# Editing a nanobody against a fungal Cx9C protein

The target was the mitochondrial Cx9C motif-containing protein 4 from Agaricomycetes, possibly a single domain of it: MPSKPACQAEACDLQSCLNKHAYQPEKCDTVLRQLYECCDKFHTETSGSGESSACPQHSVVQRWLRNHPKGGA

The starting binder was a nanobody (VHH): QVQLVESGGGLVQAGDSLRLSCAASGLILSDYIMGWFRQAPGREREFVASILWAIGLTYGTDSVKGRFAISRDNAKNTMYLQMNSLKPEDTAVYYCAAVLVLSGYGSETYWGQGTQVTVSS

This is the structural model for those sequences.
């Protein structure tokens, strides 16, 4: 089977979570982080040259992760 | 100041088409997911469609898939909902919403005041 777009499942989970919670993003932090972590891995593996319809630009992903470190670990 | 202003609603017959617009001001939309919700009398507000503005990723609920299409116009800072093959069960007040998720800063959510869509048989 052809591979699916990178991080599509994570993007779908985020949109589904936001839709379920009527756009209350604080209830979706876990799935939002999962998308950004997936997209960071994708951009790193493609050396910043790849694009996925499921991912923000690499600079946006890196900014978010810098500002939302995992709980001290 | 932030404003979301919906327009394009109206009274139509089953099978007709309408295009809703949501004009945004005071927002840098590249940091947002924008979407459409609807609420019929006596029903809970329900999700219709969304777009991740920076990259154009769209998602729509199953009941409207194939009939409704969400799109954007960056130059006009405007989101659209093209509604085709309208049915009486699509009758509702349609709201646009914007949720800040992609900025690296805190999150906020904004709602418009709504536009009525009425589909008669």
């Amino acid at each position: 089977m052809p591979s699916k777009p990178a991080c599509q499942a994570e993007a779908c989970d985020l949109q589904s979570c936001l839709n379920k919670h009527a756009y209350q993003p604080e209830k979706c932090d876990t799935v939002l982080r999962q998308l950004y972590e997936c997209c960071d891995k994708f951009h790193t593996e493609t050396s910043g040259s790849g694009e996925s319809s499921a991912c923000p630009q690499h600079s946006v992903v890196q900014r978010w992760l810098r500002n939302h470190p995992k709980g001290g670990a | 100041q932030v404003q979301l202003v919906e327009s394009g609603g109206g009274l139509v017959q089953a099978g007709d088409s309408l295009r809703l617009s949501c004009a945004a001001s005071g927002l840098i939309l590249s940091d947002y997911i924008m979407g459409w919700f609807r609420q019929a009398p006596g029903r809970e507000r329900e999700f219709v469609a969304s777009i991740l503005w920076a990259i154009g990723l769209t998602y729509g609920t199953d009941s409207v898939k194939g009939r409704f299409a969400i799109s954007r116009d960056n130059a006009k800072n405007t989101m659209y909902l093209q509604m085709n093959s309208l049915k009486p069960e699509d009758t509702a007040v349609y709201y646009c919403a914007a949720v800040l998720v992609l900025s690296g800063y805190g999150s906020e959510t904004y709602w418009g005041q709504g536009t009525q869509v009425t589909v008669s048989s």

In the starting model, the nanobody's framework residues F37 and F47 lay against target N19, A22 and Y23. Its CDR2 loop met target Q15 on a helix and S53 and A54 in a loop. CDR3 stretched from target L18, Y23 and P25 across to Y36, P56 and R63. Numbering is sequential along each chain, not an antibody scheme, and every edit is to the binder.

All structures and outcomes here were computed, with each edit judged by how a predicted interface scored, and nothing was measured.

## 1. I55→L

In CDR2, I55 rested against target S53 and A54. Leucine scored about level with it and was not kept. It held those contacts and also reached target P5 and Q8, so either aliphatic shape seemed acceptable here.

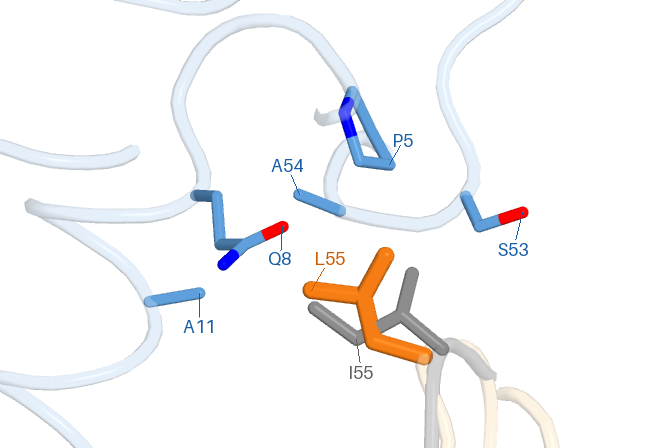
I55→L near target Q8, S53 and A54, with the old binder laid onto the new pose; the old side chain is gray, the new one orange and target residues blue. These views use one predicted model apiece and draw its polar contacts as dashes; the text counts only contacts that most of the models share.

## 2. G35→Y/T58→R

G35 in CDR1 only grazed target Y23, as T58 in CDR2 did target Q15. The predicted effect was neutral, and the starting design stayed. Y35 lay against target A22 and hydrogen-bonded to its backbone, while the R58 backbone bonded to target Q15. The pose also changed, so these contacts belonged to an alternative fit that was no better.

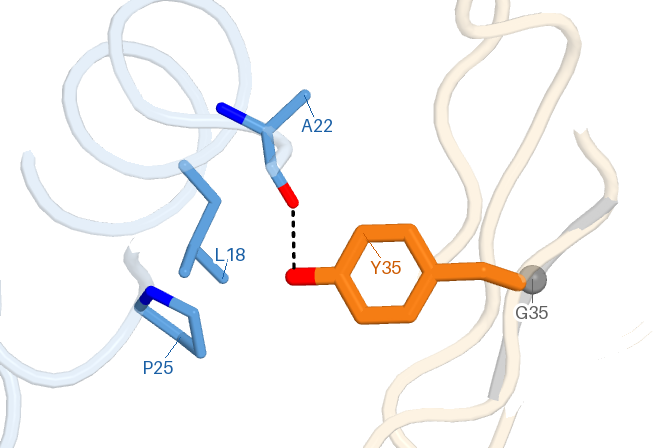
G35→Y near target L18, A22 and P25, with the old binder laid onto the new pose.

## 3. I55→Q/G104→L

I55 contacted target S53 and A54, and G104 in CDR3 brushed target R63, W64 and N67. The calculation disfavored the pair, which was dropped. No reliable pose emerged. A polar group at 55 or added bulk at 104 could have been responsible.

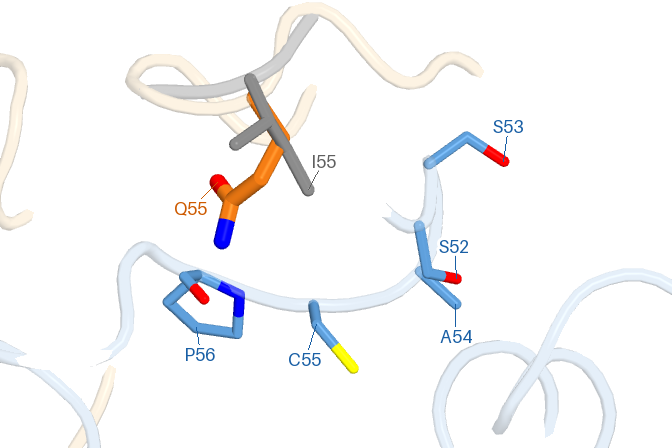
I55→Q near target S53, A54 and P56, with the variant laid onto the earlier pose.

## 4. Y59→F/T109→R

Y59 in CDR2 leaned on target Q15, while T109 in CDR3 touched target Y23 and hydrogen-bonded to its backbone. The variant scored much like the starting design and did not replace it. In a changed pose, F59 met target L18, N19 and A22, and R109 kept only the hydrogen bond. Contacts appeared to be traded without net gain.

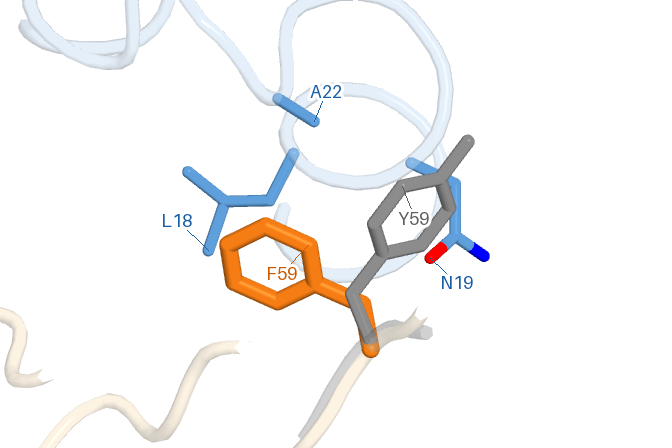
Y59→F near target L18, N19 and A22, with the old binder laid onto the new pose.

## 5. G35→K/Y59→R

G35 sat at the edge of target Y23, and Y59 against target Q15. These edits were predicted to impair binding and were discarded. The model could not place the binder with confidence, leaving it unclear which of the long, positively charged side chains was poorly tolerated.

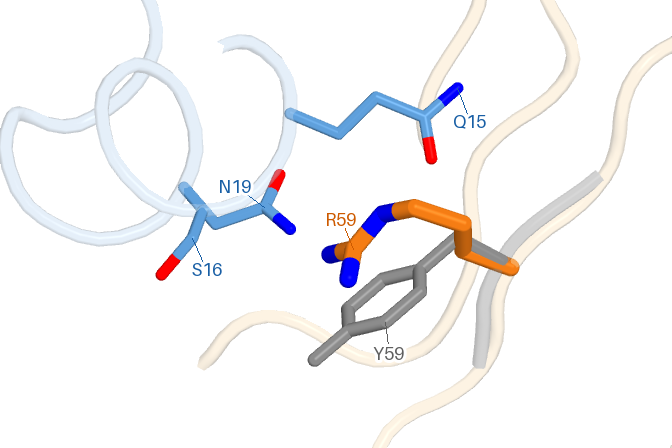
Y59→R near target Q15, S16 and N19, with the variant laid onto the earlier pose.

## 6. Y59→K/L102→H

Y59 contacted target Q15, and L102 in CDR3 contacted target P56. Together the edits were predicted to improve binding, and this became the best design so far.

K59 ran along target C12, Q15 and S16 and hydrogen-bonded to S16. H102 lay against target C55 and P56 and bonded to the backbone of target A54. Binder L52, A54 and I55 also gained contacts with target A11, S53 and Q8, respectively. Lysine offers a slim chain with a polar tip, and histidine a flat ring that can hydrogen-bond. Both plausibly suited their surroundings, but neither was tested alone.

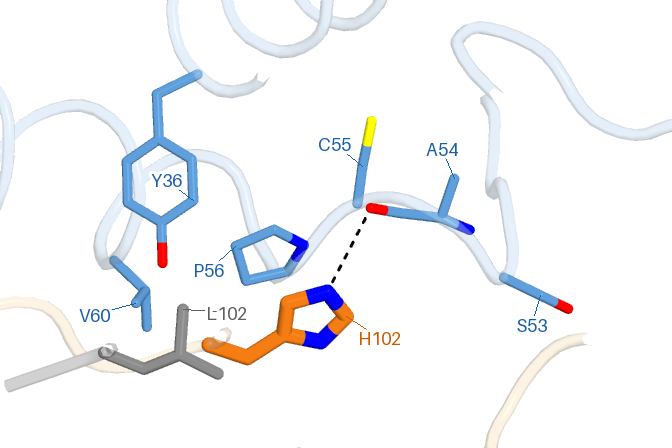
L102→H near target A54, C55 and P56.

## 7. S103→R

S103 in CDR3 now hydrogen-bonded through its backbone to target Y36. Arginine scored below the best design so far and was rejected. With no dependable pose, the cause remained uncertain, though a large side chain may have kept this backbone from approaching the target.

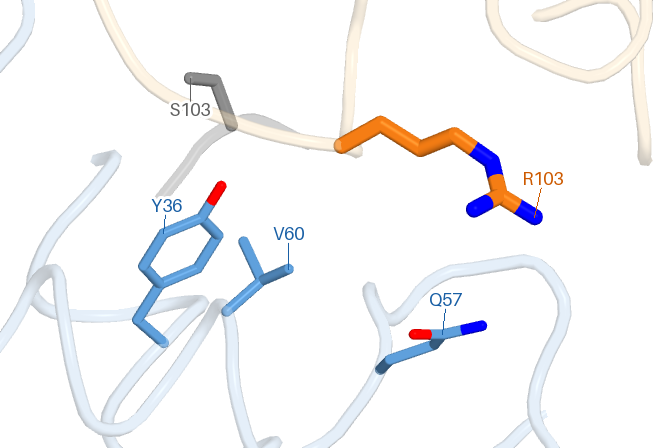
S103→R near target Y36, Q57 and V60.

## 8. A97→G

At the base of CDR3, A97 touched target Y23. Removing its methyl group made little predicted difference, and alanine stayed. G97 scarcely reached Y23, but binder I33 and W111 came into contact with that ring, perhaps compensating. The G104 backbone also lost its bond to target N67.

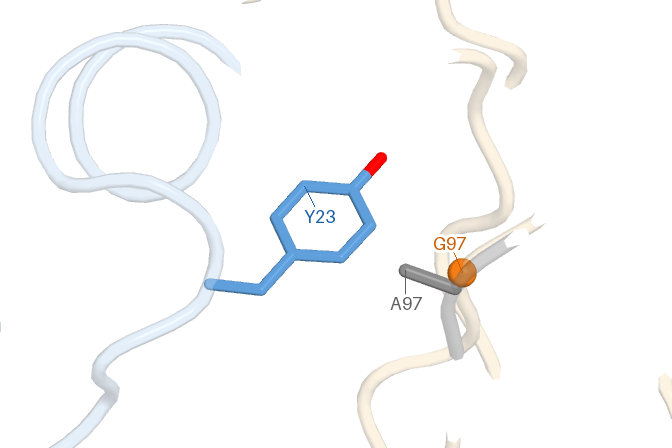
A97→G beside target Y23.

## 9. Y105→N

Y105 in CDR3 lay against target R63 and hydrogen-bonded to it. The calculation was indifferent to asparagine, which was not adopted. N105 only skimmed target R63 and N67, and G104 lost a backbone bond to target W64. These interactions apparently contributed little.

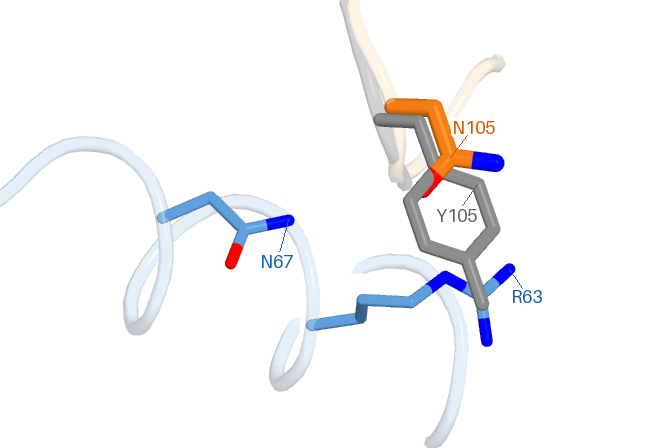
Y105→N near target R63 and N67.

## 10. A54→S/K59→Y

Binder A54 touched target S53, while K59 spanned target C12, Q15 and S16, bonding to the last. The predicted effect was negative, so neither edit was kept. No trustworthy pose was found. Restoring tyrosine may have undone a benefit of lysine, although the new hydroxyl at 54 could also have mattered.

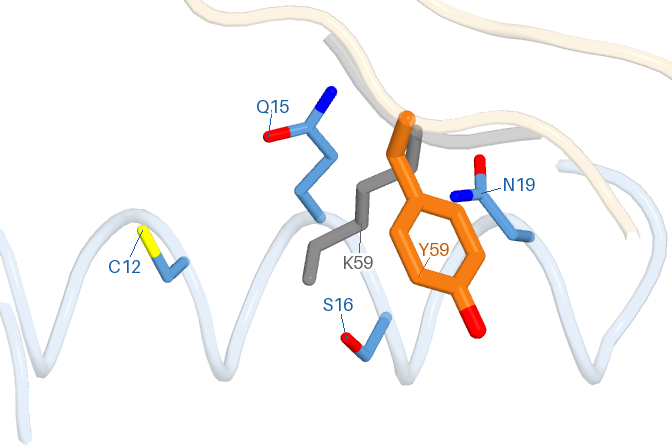
K59→Y near target C12, Q15, S16 and N19.

## 11. L52→F

L52 in CDR2 contacted target A11. Phenylalanine scored far above the best design so far and was carried forward.

F52 covered both target A11 and Q15, and binder L57 gained contact with Q15 too. These target residues lie one helical turn apart, and alanine's small side chain leaves room for a broad ring to settle against the helix. Better filling of that space was the likely explanation, and here the gain could be assigned to a single edit.

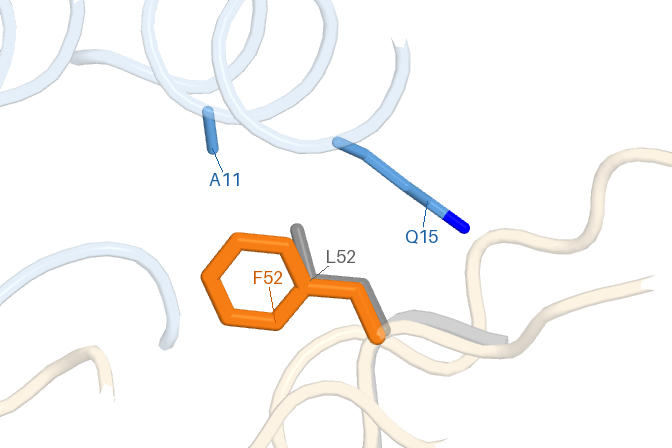
L52→F beside target A11 and Q15.

## 12. H102→F/G104→A

H102 lay on target C55 and P56 and bonded to the backbone of target A54. The G104 backbone bonded to target W64 and N67. The calculation favored this pair, making it the new best design so far.

F102 gave up the hydrogen bond but lay across target A54, C55 and P56. A104 kept the bond to N67, lost that to W64, and added contact with target V60 and R63. Nonpolar packing seemingly outweighed the lost bonds, and alanine may have steadied the loop, but the contributions could not be separated.

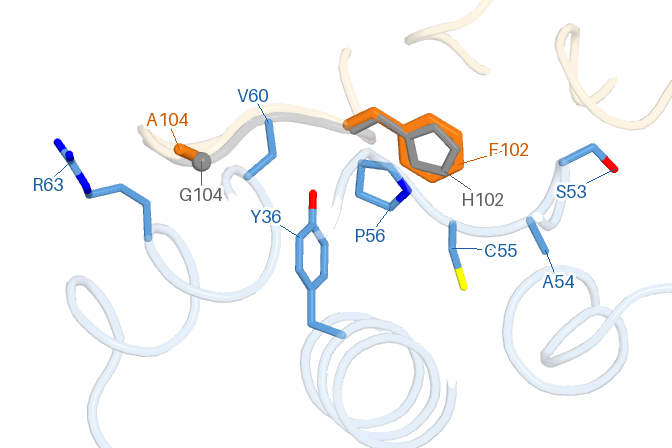
H102→F/G104→A near target A54, C55, P56, V60 and R63.

## 13. Y105→F

Y105 still rested on target R63. Predicted binding was essentially unchanged without the hydroxyl, and tyrosine remained. F105 kept the R63 contact, while A104 lost touch with target V60. Together with step 9, this suggested a tolerant position.

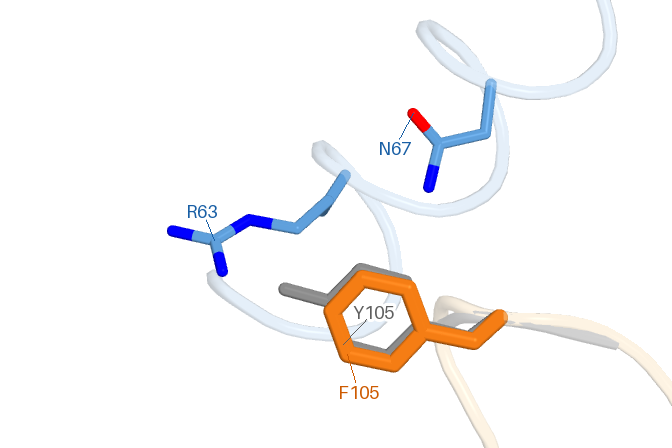
Y105→F near target R63 and N67.

## 14. K59→P

K59 contacted target C12 and Q15 and hydrogen-bonded to target S16. Proline was predicted to diminish binding sharply and was set aside. P59 retained only the Q15 contact. Its short ring cannot match lysine's reach or donate a hydrogen bond, and it may also have distorted the binder's backbone.

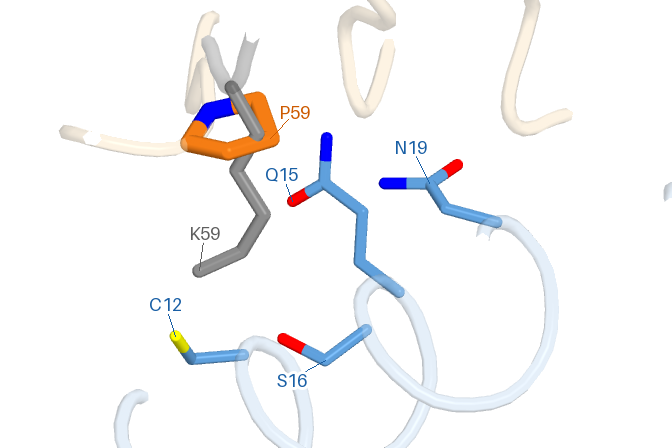
K59→P near target C12, Q15, S16 and N19.

## 15. G35→A/S50→T

The G35 backbone now bonded to target Y23, and S50 in CDR2 bonded to target Q15 and N19. This variant scored far below the best design so far and was abandoned, with no credible pose. Each edit added only a methyl group, which hinted at tight space around at least one position. Position 35 had accepted tyrosine in step 2, but in an earlier design and a different pose.

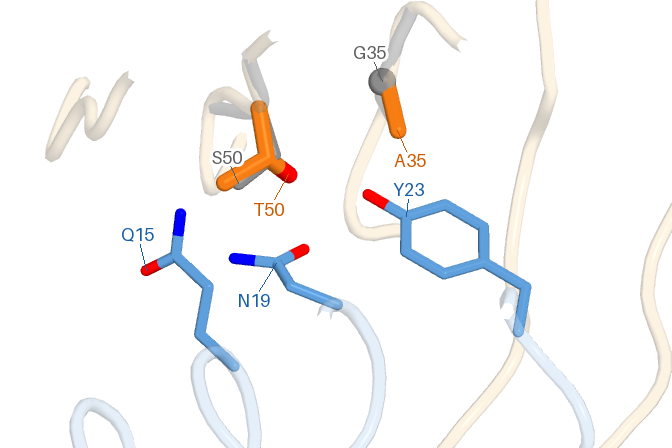
G35→A/S50→T near target Q15, N19 and Y23, with the variant laid onto the earlier pose.

## 16. F102→P

F102 covered target A54, C55 and P56. The calculation strongly disfavored proline, so phenylalanine stayed. P102 left that patch and merely brushed target Y36 and V60. Binder V101 lost its backbone bond to Y36, and A104 its contact with V60, suggesting that proline both removed a packing surface and reshaped the loop.

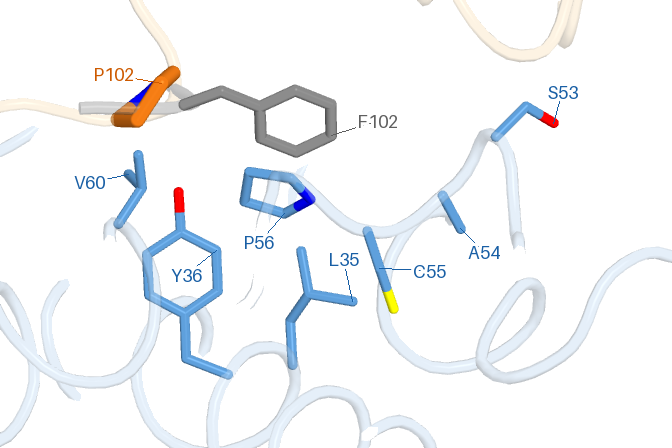
F102→P near target Y36, A54, C55, P56 and V60.

## 17. V101→Y/A104→W

V101 in CDR3 touched target L14 and bonded through its backbone to target Y36. A104 met target V60 and R63, with a backbone bond to target N67. The predicted effect was strongly negative, and the edits were dropped.

Y101 reached target L14 and L35, and W104 still met V60 and R63, but both backbone bonds vanished, as did that from S103 to Y36. F102 exchanged target A54 for Y36, and Y105 left R63. One or both large rings probably pushed CDR3 out of its seat.

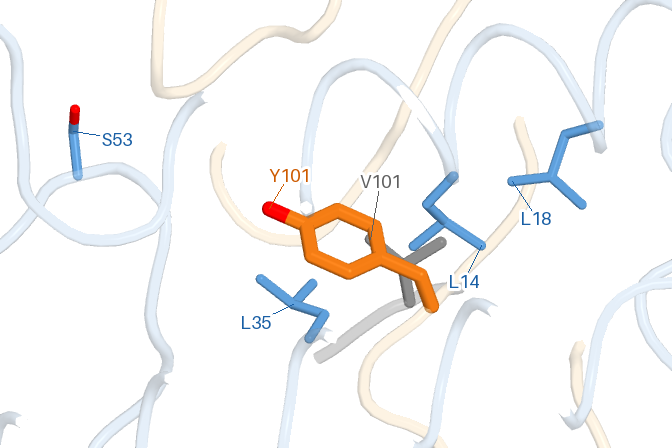
V101→Y near target L14, L18, L35 and S53.

## 18. F102→W

F102 lay across target A54, C55 and P56. Tryptophan was predicted to impair binding and was not retained. W102 kept these contacts and added target Y36, while binder I55 lost target S53. The contacts did not clearly explain the decline, though the larger ring may have crowded the site.

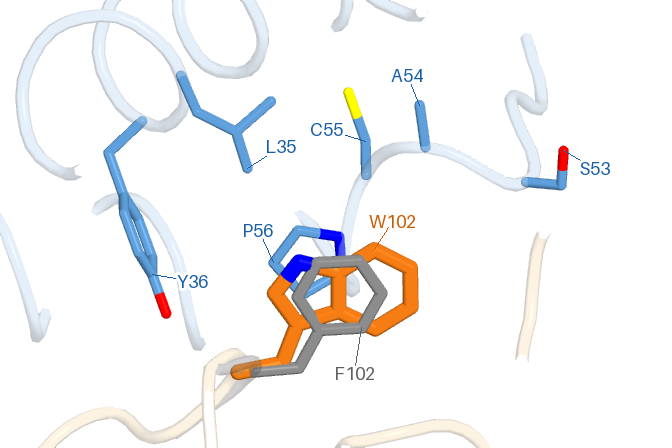
F102→W near target Y36, S53, A54, C55 and P56.

## 19. V101→H/F102→I

V101 contacted target L14 and bonded to target Y36, with F102 alongside on target A54, C55 and P56. The pair scored far below the best design so far and was discarded. H101 kept the backbone bond but lost L14, which binder I33 now touched. I102 met target P56 and V60, leaving A54 and C55. Poorer nonpolar packing at either position could account for the loss.

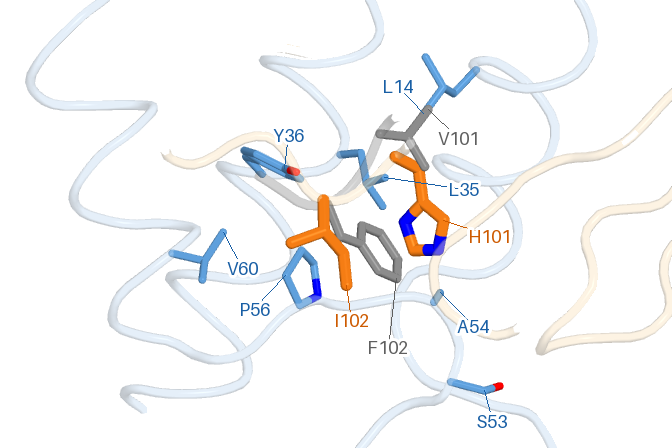
V101→H/F102→I near target L14, Y36, A54, P56 and V60.

## The final design and what this target wants

The best design overall came from step 12 and carried L52→F/Y59→K/L102→F/G104→A: QVQLVESGGGLVQAGDSLRLSCAASGLILSDYIMGWFRQAPGREREFVASIFWAIGLTKGTDSVKGRFAISRDNAKNTMYLQMNSLKPEDTAVYYCAAVLVFSAYGSETYWGQGTQVTVSS

It scored far above the starting design, with a confidently predicted interface.

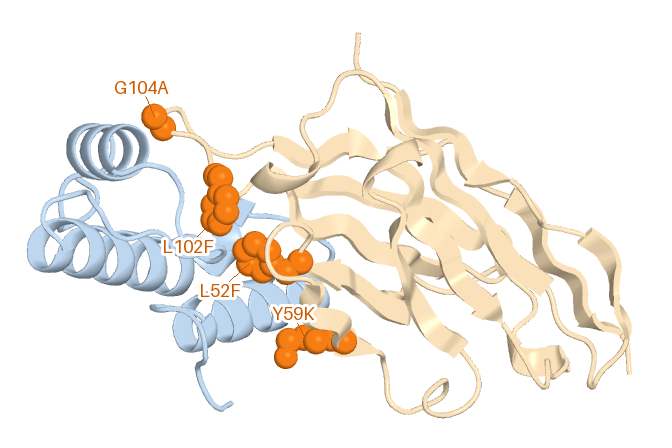
The final complex, with the target pale blue, the binder pale orange and side chains that differ from the start shown as orange spheres.

Along the target helix bearing A11 to N19, the predictions favor phenylalanine at binder position 52, over target A11 and Q15, which was the clearest single gain. They also favor lysine at 59, reaching target S16, and serine at 50, bonding to target Q15 and N19, although S50 was only changed together with G35. Nearby, binder G35, F37, V99 and T109 surrounded target Y23, though the F37 and V99 contacts went untested.

On the target's A54–P56 loop, the predictions favor a medium-sized aromatic ring at binder 102, where phenylalanine scored above both tryptophan and proline. Around it they favor compact residues, V101, S103 and A104, whose backbones bonded to target Y36 and N67. Binder positions 97 and 105 tolerated the changes tried, and 55 accepted either isoleucine or leucine.

The calculations argue against proline at binder 59 or 102 and arginine at 103. Less certainly, because those edits came in pairs, they argue against bulk at 101 and 104 and against enlarging 35 and 50 together. Extra contacts alone did not ensure a better prediction, and the favored side chains appeared to fill the available space while leaving CDR3 seated against the target.